Q: A phenylalanine near the N-terminus of this target, a BrnT family toxin from an unclassified Treponema, meets a nanobody with both its ring and its backbone.

The target is: MTRVFEFDPEKDAINWQKHGIHLSTAALIFNDPMRIERRDDSEGNTSGEERRQTLGKAGKVLFVVYTERGEITRLIMARPATGQEKRSYYGNDPNNAGSWTKAD

The starting nanobody is: EVQLVESGGGLVQPGGSLRLSCAASGFILSDETMSWVRQAPGKGLEWIGRIDRDGGTYYNPSLQSLVTISRDNSKNTLYLQMNSLRAEDTATYYCARSAGYYSTILVYWGQGTTVTVSS

Numbering each chain sequentially, with no antibody scheme, how do they fit together?

A: That residue, target F5, pairs its backbone with the binder's CDR3, while the binder's framework meets target M1, V4, E6, R69, E71 and I72. All structures and binding outcomes here are computed, not measured.

Q: Binder I105, in CDR3, rests against target F5, F7, S24 and A27. Suppose I105W were present. Would this be a poorer binder?

A: Yes, a far poorer one is predicted, with no reliable pose. Tryptophan is probably too bulky for this spot.

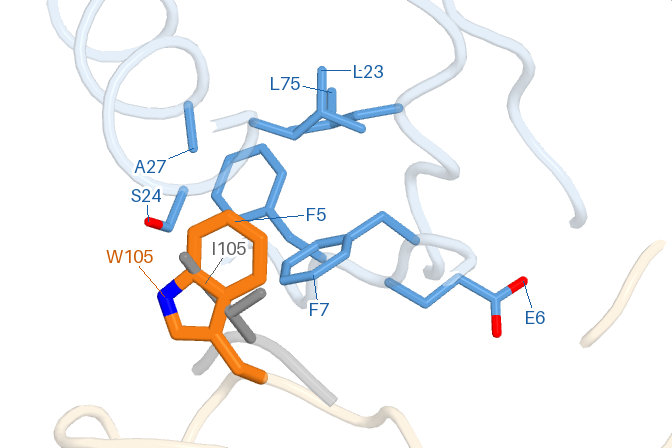
I105W near target F5, F7, S24 and A27, with the old side chain gray, the new one orange and target residues blue. Only one of the repeated predictions is pictured each time, with dashes for its possible hydrogen bonds; the text goes by what most predictions agree on, which may be fewer bonds.

Q: Does I105L, facing the same residues, hold on as well as the parent?

A: No, its predicted hold is far weaker, and its placement is uncertain. Leucine matches isoleucine in size, so the branching likely matters.

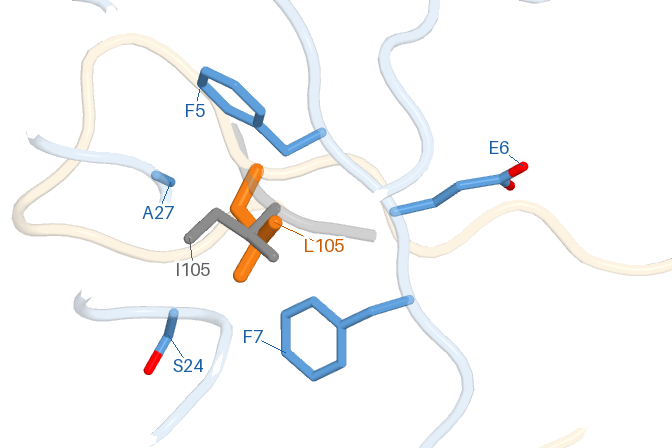
I105L beside target F5, F7, S24 and A27.

Q: Binder L106 touches target V4 and pairs backbones with F5. Does L106Y hurt binding?

A: Yes, it badly hurts predicted binding. No dependable pose emerges; the ring may crowd the paired strands.

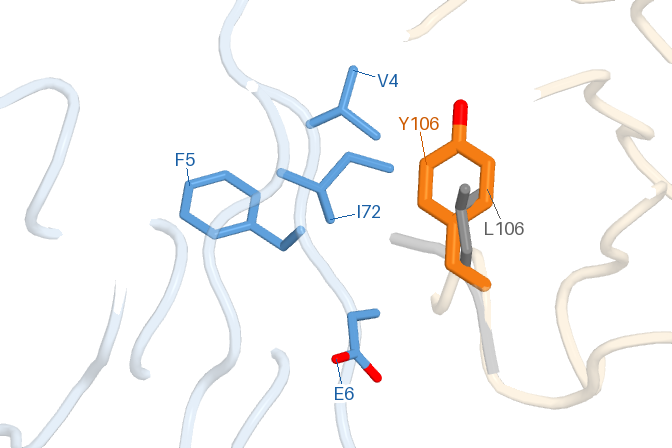
L106Y laid onto the parent's pose, near target V4, F5, E6 and I72.

Q: Binder V107 lies against target F7 and P9. True or false: with V107Y, it no longer binds as well as the parent.

A: True, it is expected to bind far less well. Its pose is unresolved, perhaps because tyrosine needs more room than valine.

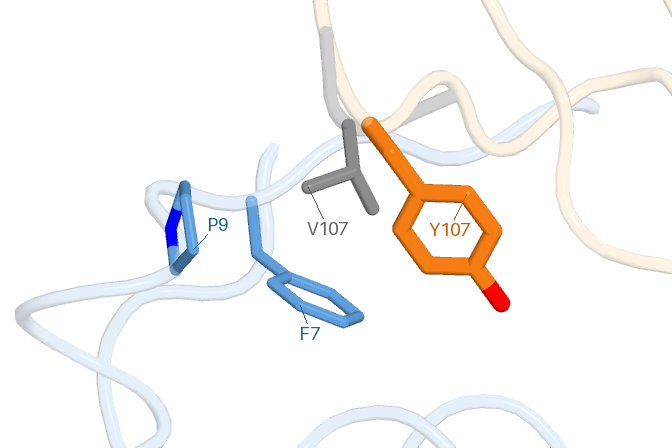
V107Y laid onto the parent's pose, beside target F7 and P9.

Q: Y102, also in CDR3, leans on target S24. How's binding affected by Y102H?

A: Very negatively, in the prediction. Histidine makes no lasting target contact, so its smaller ring may fall short of the helix.

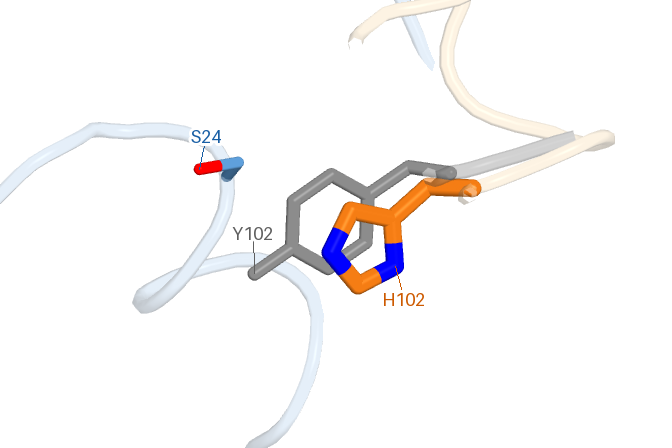
Y102H with target S24.

Q: Back at binder L106, beside target V4 and F5, does L106N bind more tightly than the parent?

A: No, computed binding is far weaker, without a settled pose. Short, polar asparagine probably covers V4 poorly.

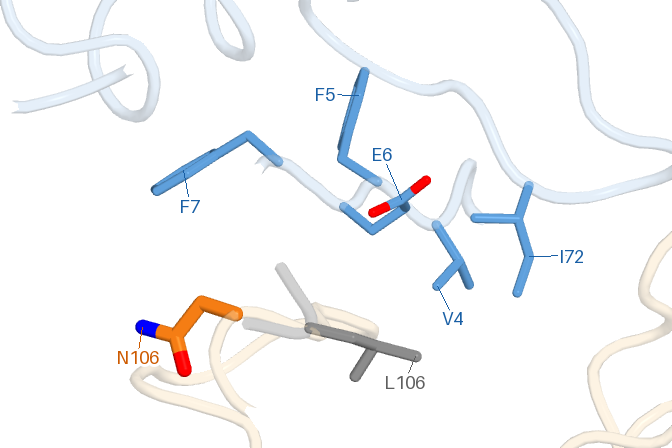
L106N laid onto the parent's pose, near target V4, F5, E6 and F7.

Q: Binder T104 makes a backbone hydrogen bond with target F5. Would T104Q make this a poorer binder?

A: No, it is predicted to be about as good. Glutamine keeps that bond and adds contact with target V4, apparently for little gain, so the parent stays.

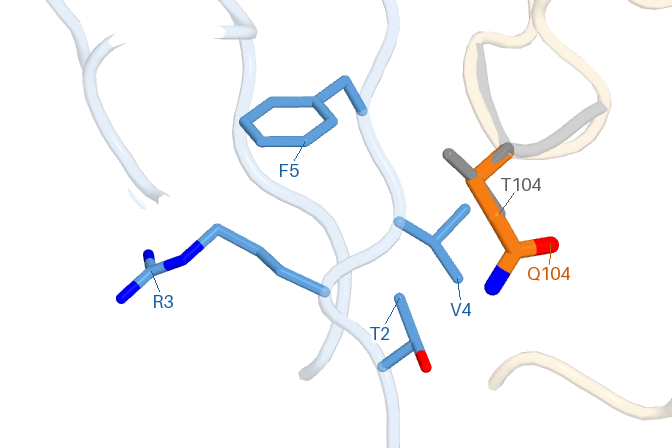
T104Q alongside target T2, R3, V4 and F5.

Q: With L106H replacing the leucine against target V4, does the candidate hold on as well?

A: No, its modelled hold is far weaker. It finds no convincing placement, and a polar ring seems a poor partner for valine.

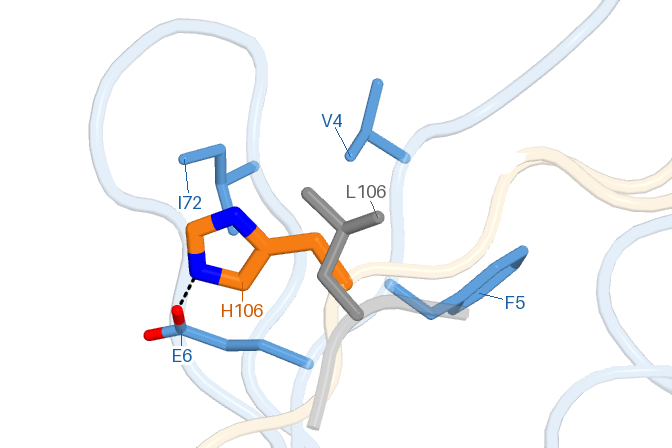
L106H near target V4, F5, E6 and I72.

Q: Does T104L, replacing the threonine paired with target F5, hurt binding?

A: Yes, predicted binding suffers greatly. Yet leucine keeps the backbone bond and touches target T2 and V4, so the contacts don't explain the loss.

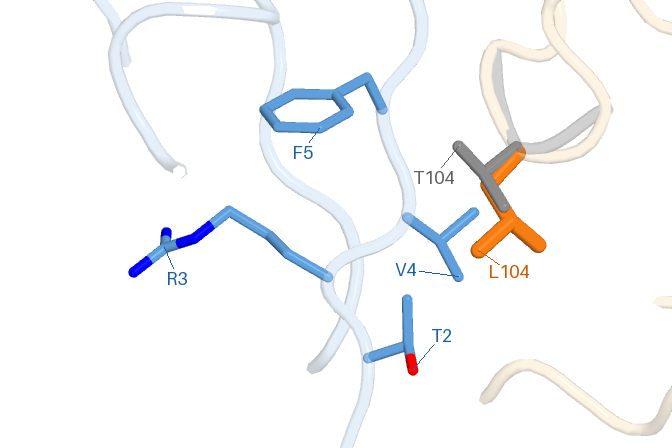
T104L alongside target T2, R3, V4 and F5.

Q: Binder I105 sits among target F5, F7, S24 and A27. True or false: I105F binds less well than the parent.

A: True, far less well by prediction, with no trustworthy pose. Even with aromatic neighbors, a flat ring apparently cannot fill in for isoleucine.

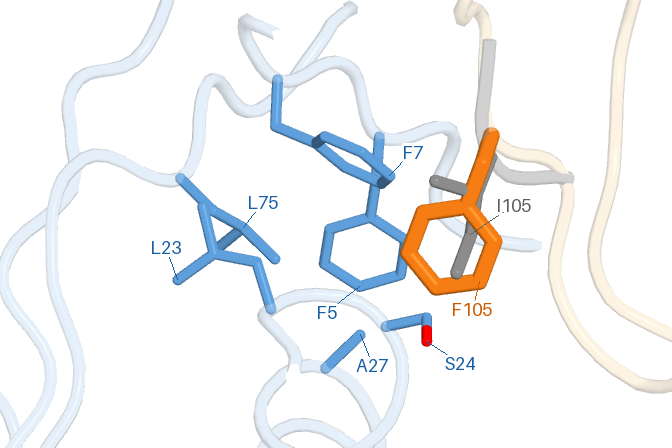
I105F among target F5, F7, L23, S24, A27 and L75.

Q: How's binding affected by L106Q, at the leucine next to target V4 and F5?

A: Negatively, with a large predicted drop and no clear docking. Glutamine is longer than asparagine, which suggests that extra reach cannot offset an amide's polarity.

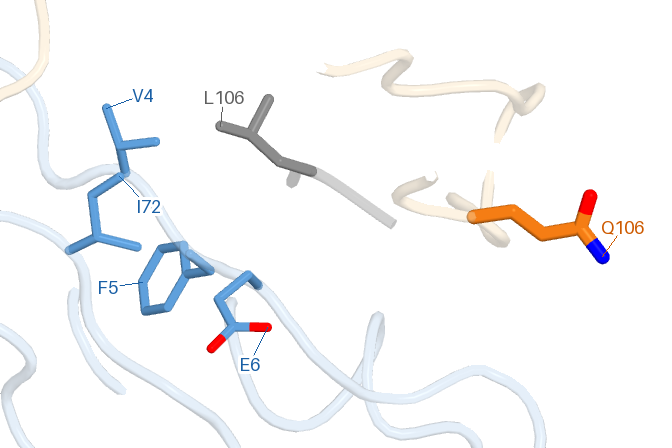
L106Q laid onto the parent's pose, near target V4, F5, E6 and I72.

Q: A99, in CDR3, has no consistent target contact. Does A99M bind more tightly than the parent?

A: No, binding is predicted to be far weaker. The pose becomes uncertain, leaving no contacts to explain why.

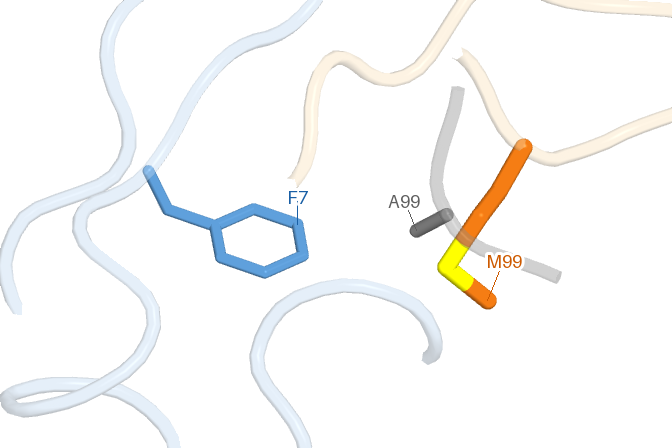
A99M with target F7.

Q: Suppose T104N were present, where threonine pairs with target F5. Would this be a poorer binder?

A: No, a better one is predicted, and it becomes the parent. Asparagine keeps the F5 pairing and adds a hydrogen bond to the backbone of target R3. Its short amide probably sits where that bond can form, unlike glutamine's longer one, while leucine's side chain cannot hydrogen bond.

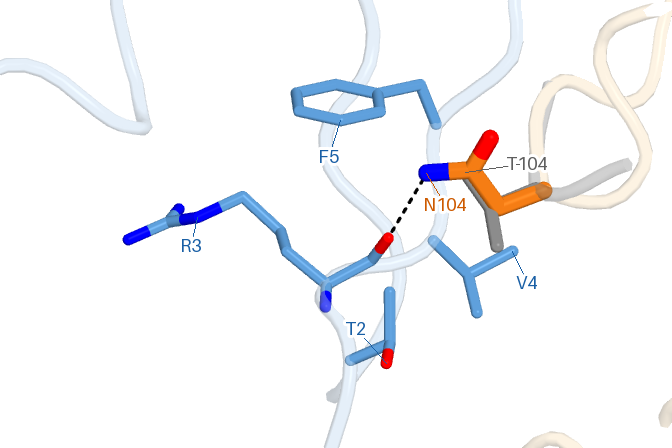
T104N alongside target T2, R3, V4 and F5.

Q: Y101, in CDR3, makes no sustained contact with the target. Does adding Y101G leave the hold as good as before?

A: Yes, and even better in the prediction, so this swap is kept too. Glycine makes no sustained contact either. It may let the loop bend more comfortably, but the contacts offer no explanation.

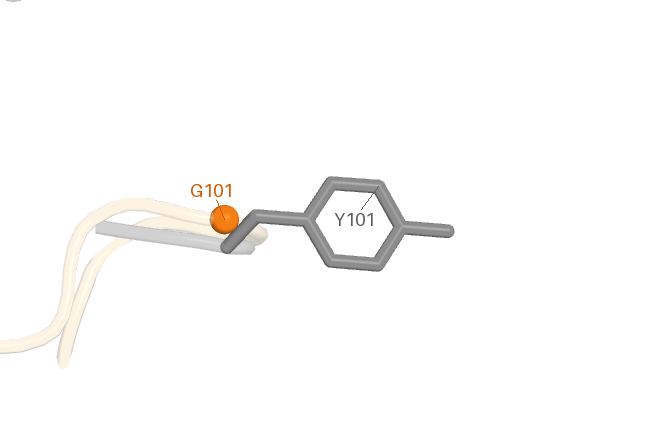
Y101G, with no target residue close enough to draw.

Q: Does I105E hurt, replacing the isoleucine against target F5, F7, S24 and A27?

A: Yes, it severely hurts computed binding, and no reliable pose remains. Burying a charge against phenylalanine rings is likely costly.

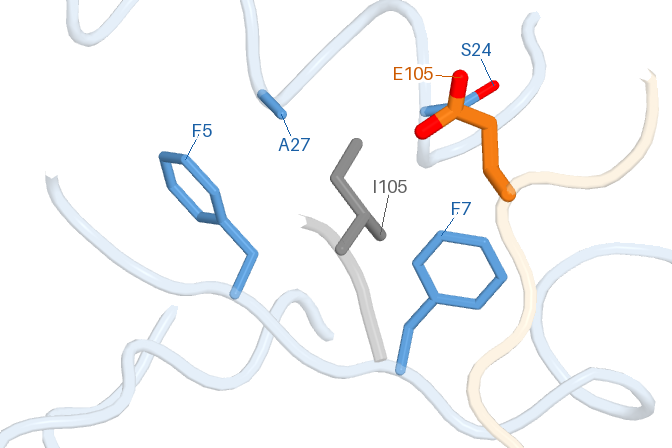
I105E laid onto the parent's pose, near target F5, F7, S24 and A27.

Q: R53, in CDR2, has no regular partner on the target. True or false: R53T binds less well than the parent.

A: False, it is expected to bind about as well. Threonine also lacks a partner, consistent with a position outside the interface. The parent keeps R53.

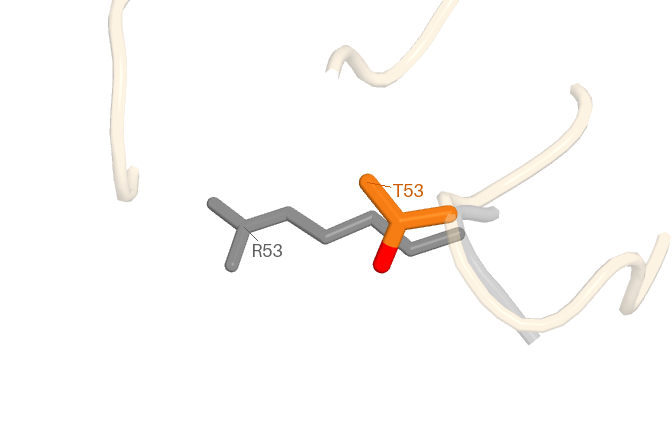
R53T, with no target residue near enough to show.

Q: Binder A99 still has no stable target contact. How's binding affected by A99L?

A: Positively, by prediction, and the swap joins Y101G/T104N in the parent. Leucine just grazes target F7 and S24, while binder Y108 takes over from V107 against target P9. A small shift of the loop may be what helps. Methionine's longer chain may not fit that arrangement, though A99M also sits in a different parent.

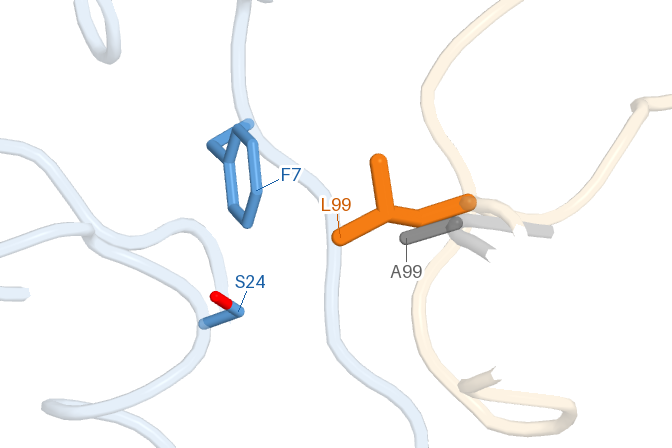
A99L with target F7 and S24.

Q: Binder L106 now pairs backbones with target F7 as well as F5, and still touches V4. Does L106I bind more tightly?

A: No, predicted binding is essentially unchanged, and L106 stays. Isoleucine keeps the same contacts, suggesting that a branched hydrocarbon of this size is enough.

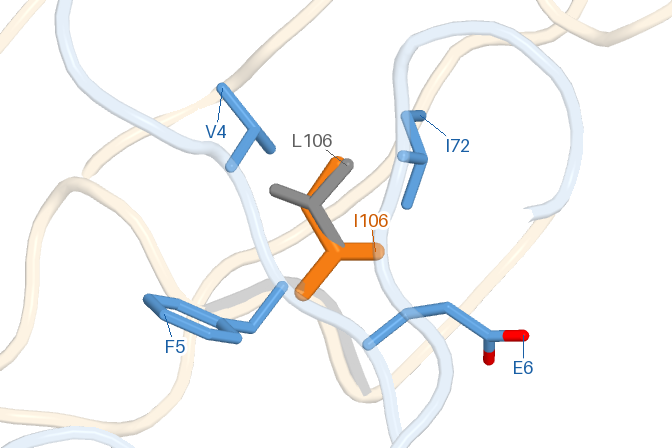
L106I near target V4, F5, E6 and I72.

Q: Suppose L106K replaced that same leucine against target V4. Would this be a poorer binder?

A: Yes, a far poorer one is expected, with no well-defined pose. Lysine's charge probably suits this greasy contact no better than the polar side chains do.

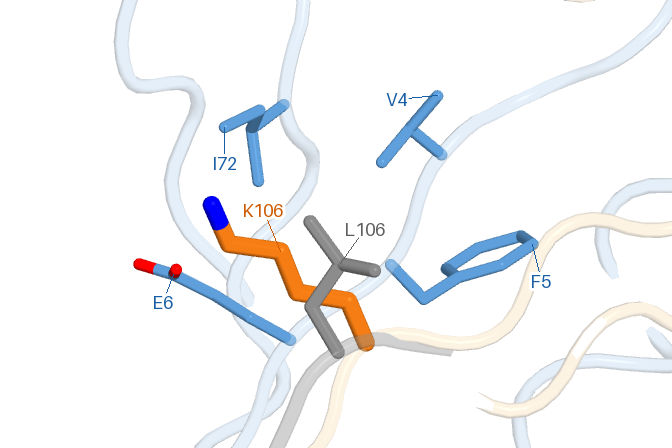
L106K near target V4, F5, E6 and I72.

Q: Which candidate ranks highest overall?

A: A99L/Y101G/T104N, which is predicted to bind far better than the start and has a confidently modelled interface.

Its sequence is: EVQLVESGGGLVQPGGSLRLSCAASGFILSDETMSWVRQAPGKGLEWIGRIDRDGGTYYNPSLQSLVTISRDNSKNTLYLQMNSLRAEDTATYYCARSLGGYSNILVYWGQGTTVTVSS

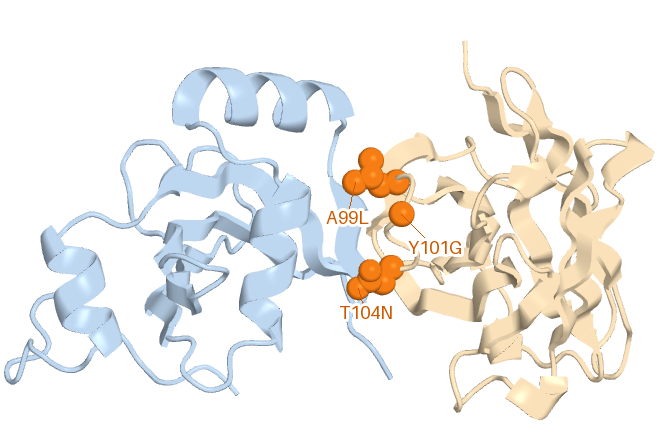
The whole A99L/Y101G/T104N complex, with the target pale blue, the binder pale orange and the changed side chains as orange spheres.

Q: What does this target want from a binder?

A: The predictions favor a CDR3 that runs along the target's N-terminal strand, with binder 104 and 106 pairing backbones with target F5, and 106 also with F7. On the binder, they favor asparagine at 104 to reach target R3, isoleucine at 105 against F5, F7 and S24, and leucine or isoleucine at 106 over V4. They also favor keeping Y102 on target S24 and compact V107 on F7, with leucine at 99 and glycine at 101, which may shape the loop.

The framework supplies further contacts, though no swap tests them. Binder V37 and L45 meet target I72, L45 pairs backbones with R69 and E71, W47 and N60 engage M1 and E71, and W109 rests on E6.

The predictions disfavor aromatic rings at binder 105 through 107, leucine or glutamate at 105, polar or charged side chains at 106, leucine at 104, histidine at 102 and, in the starting loop at least, methionine at 99. Along this strand, a close match of shape appears to count for more than added bulk.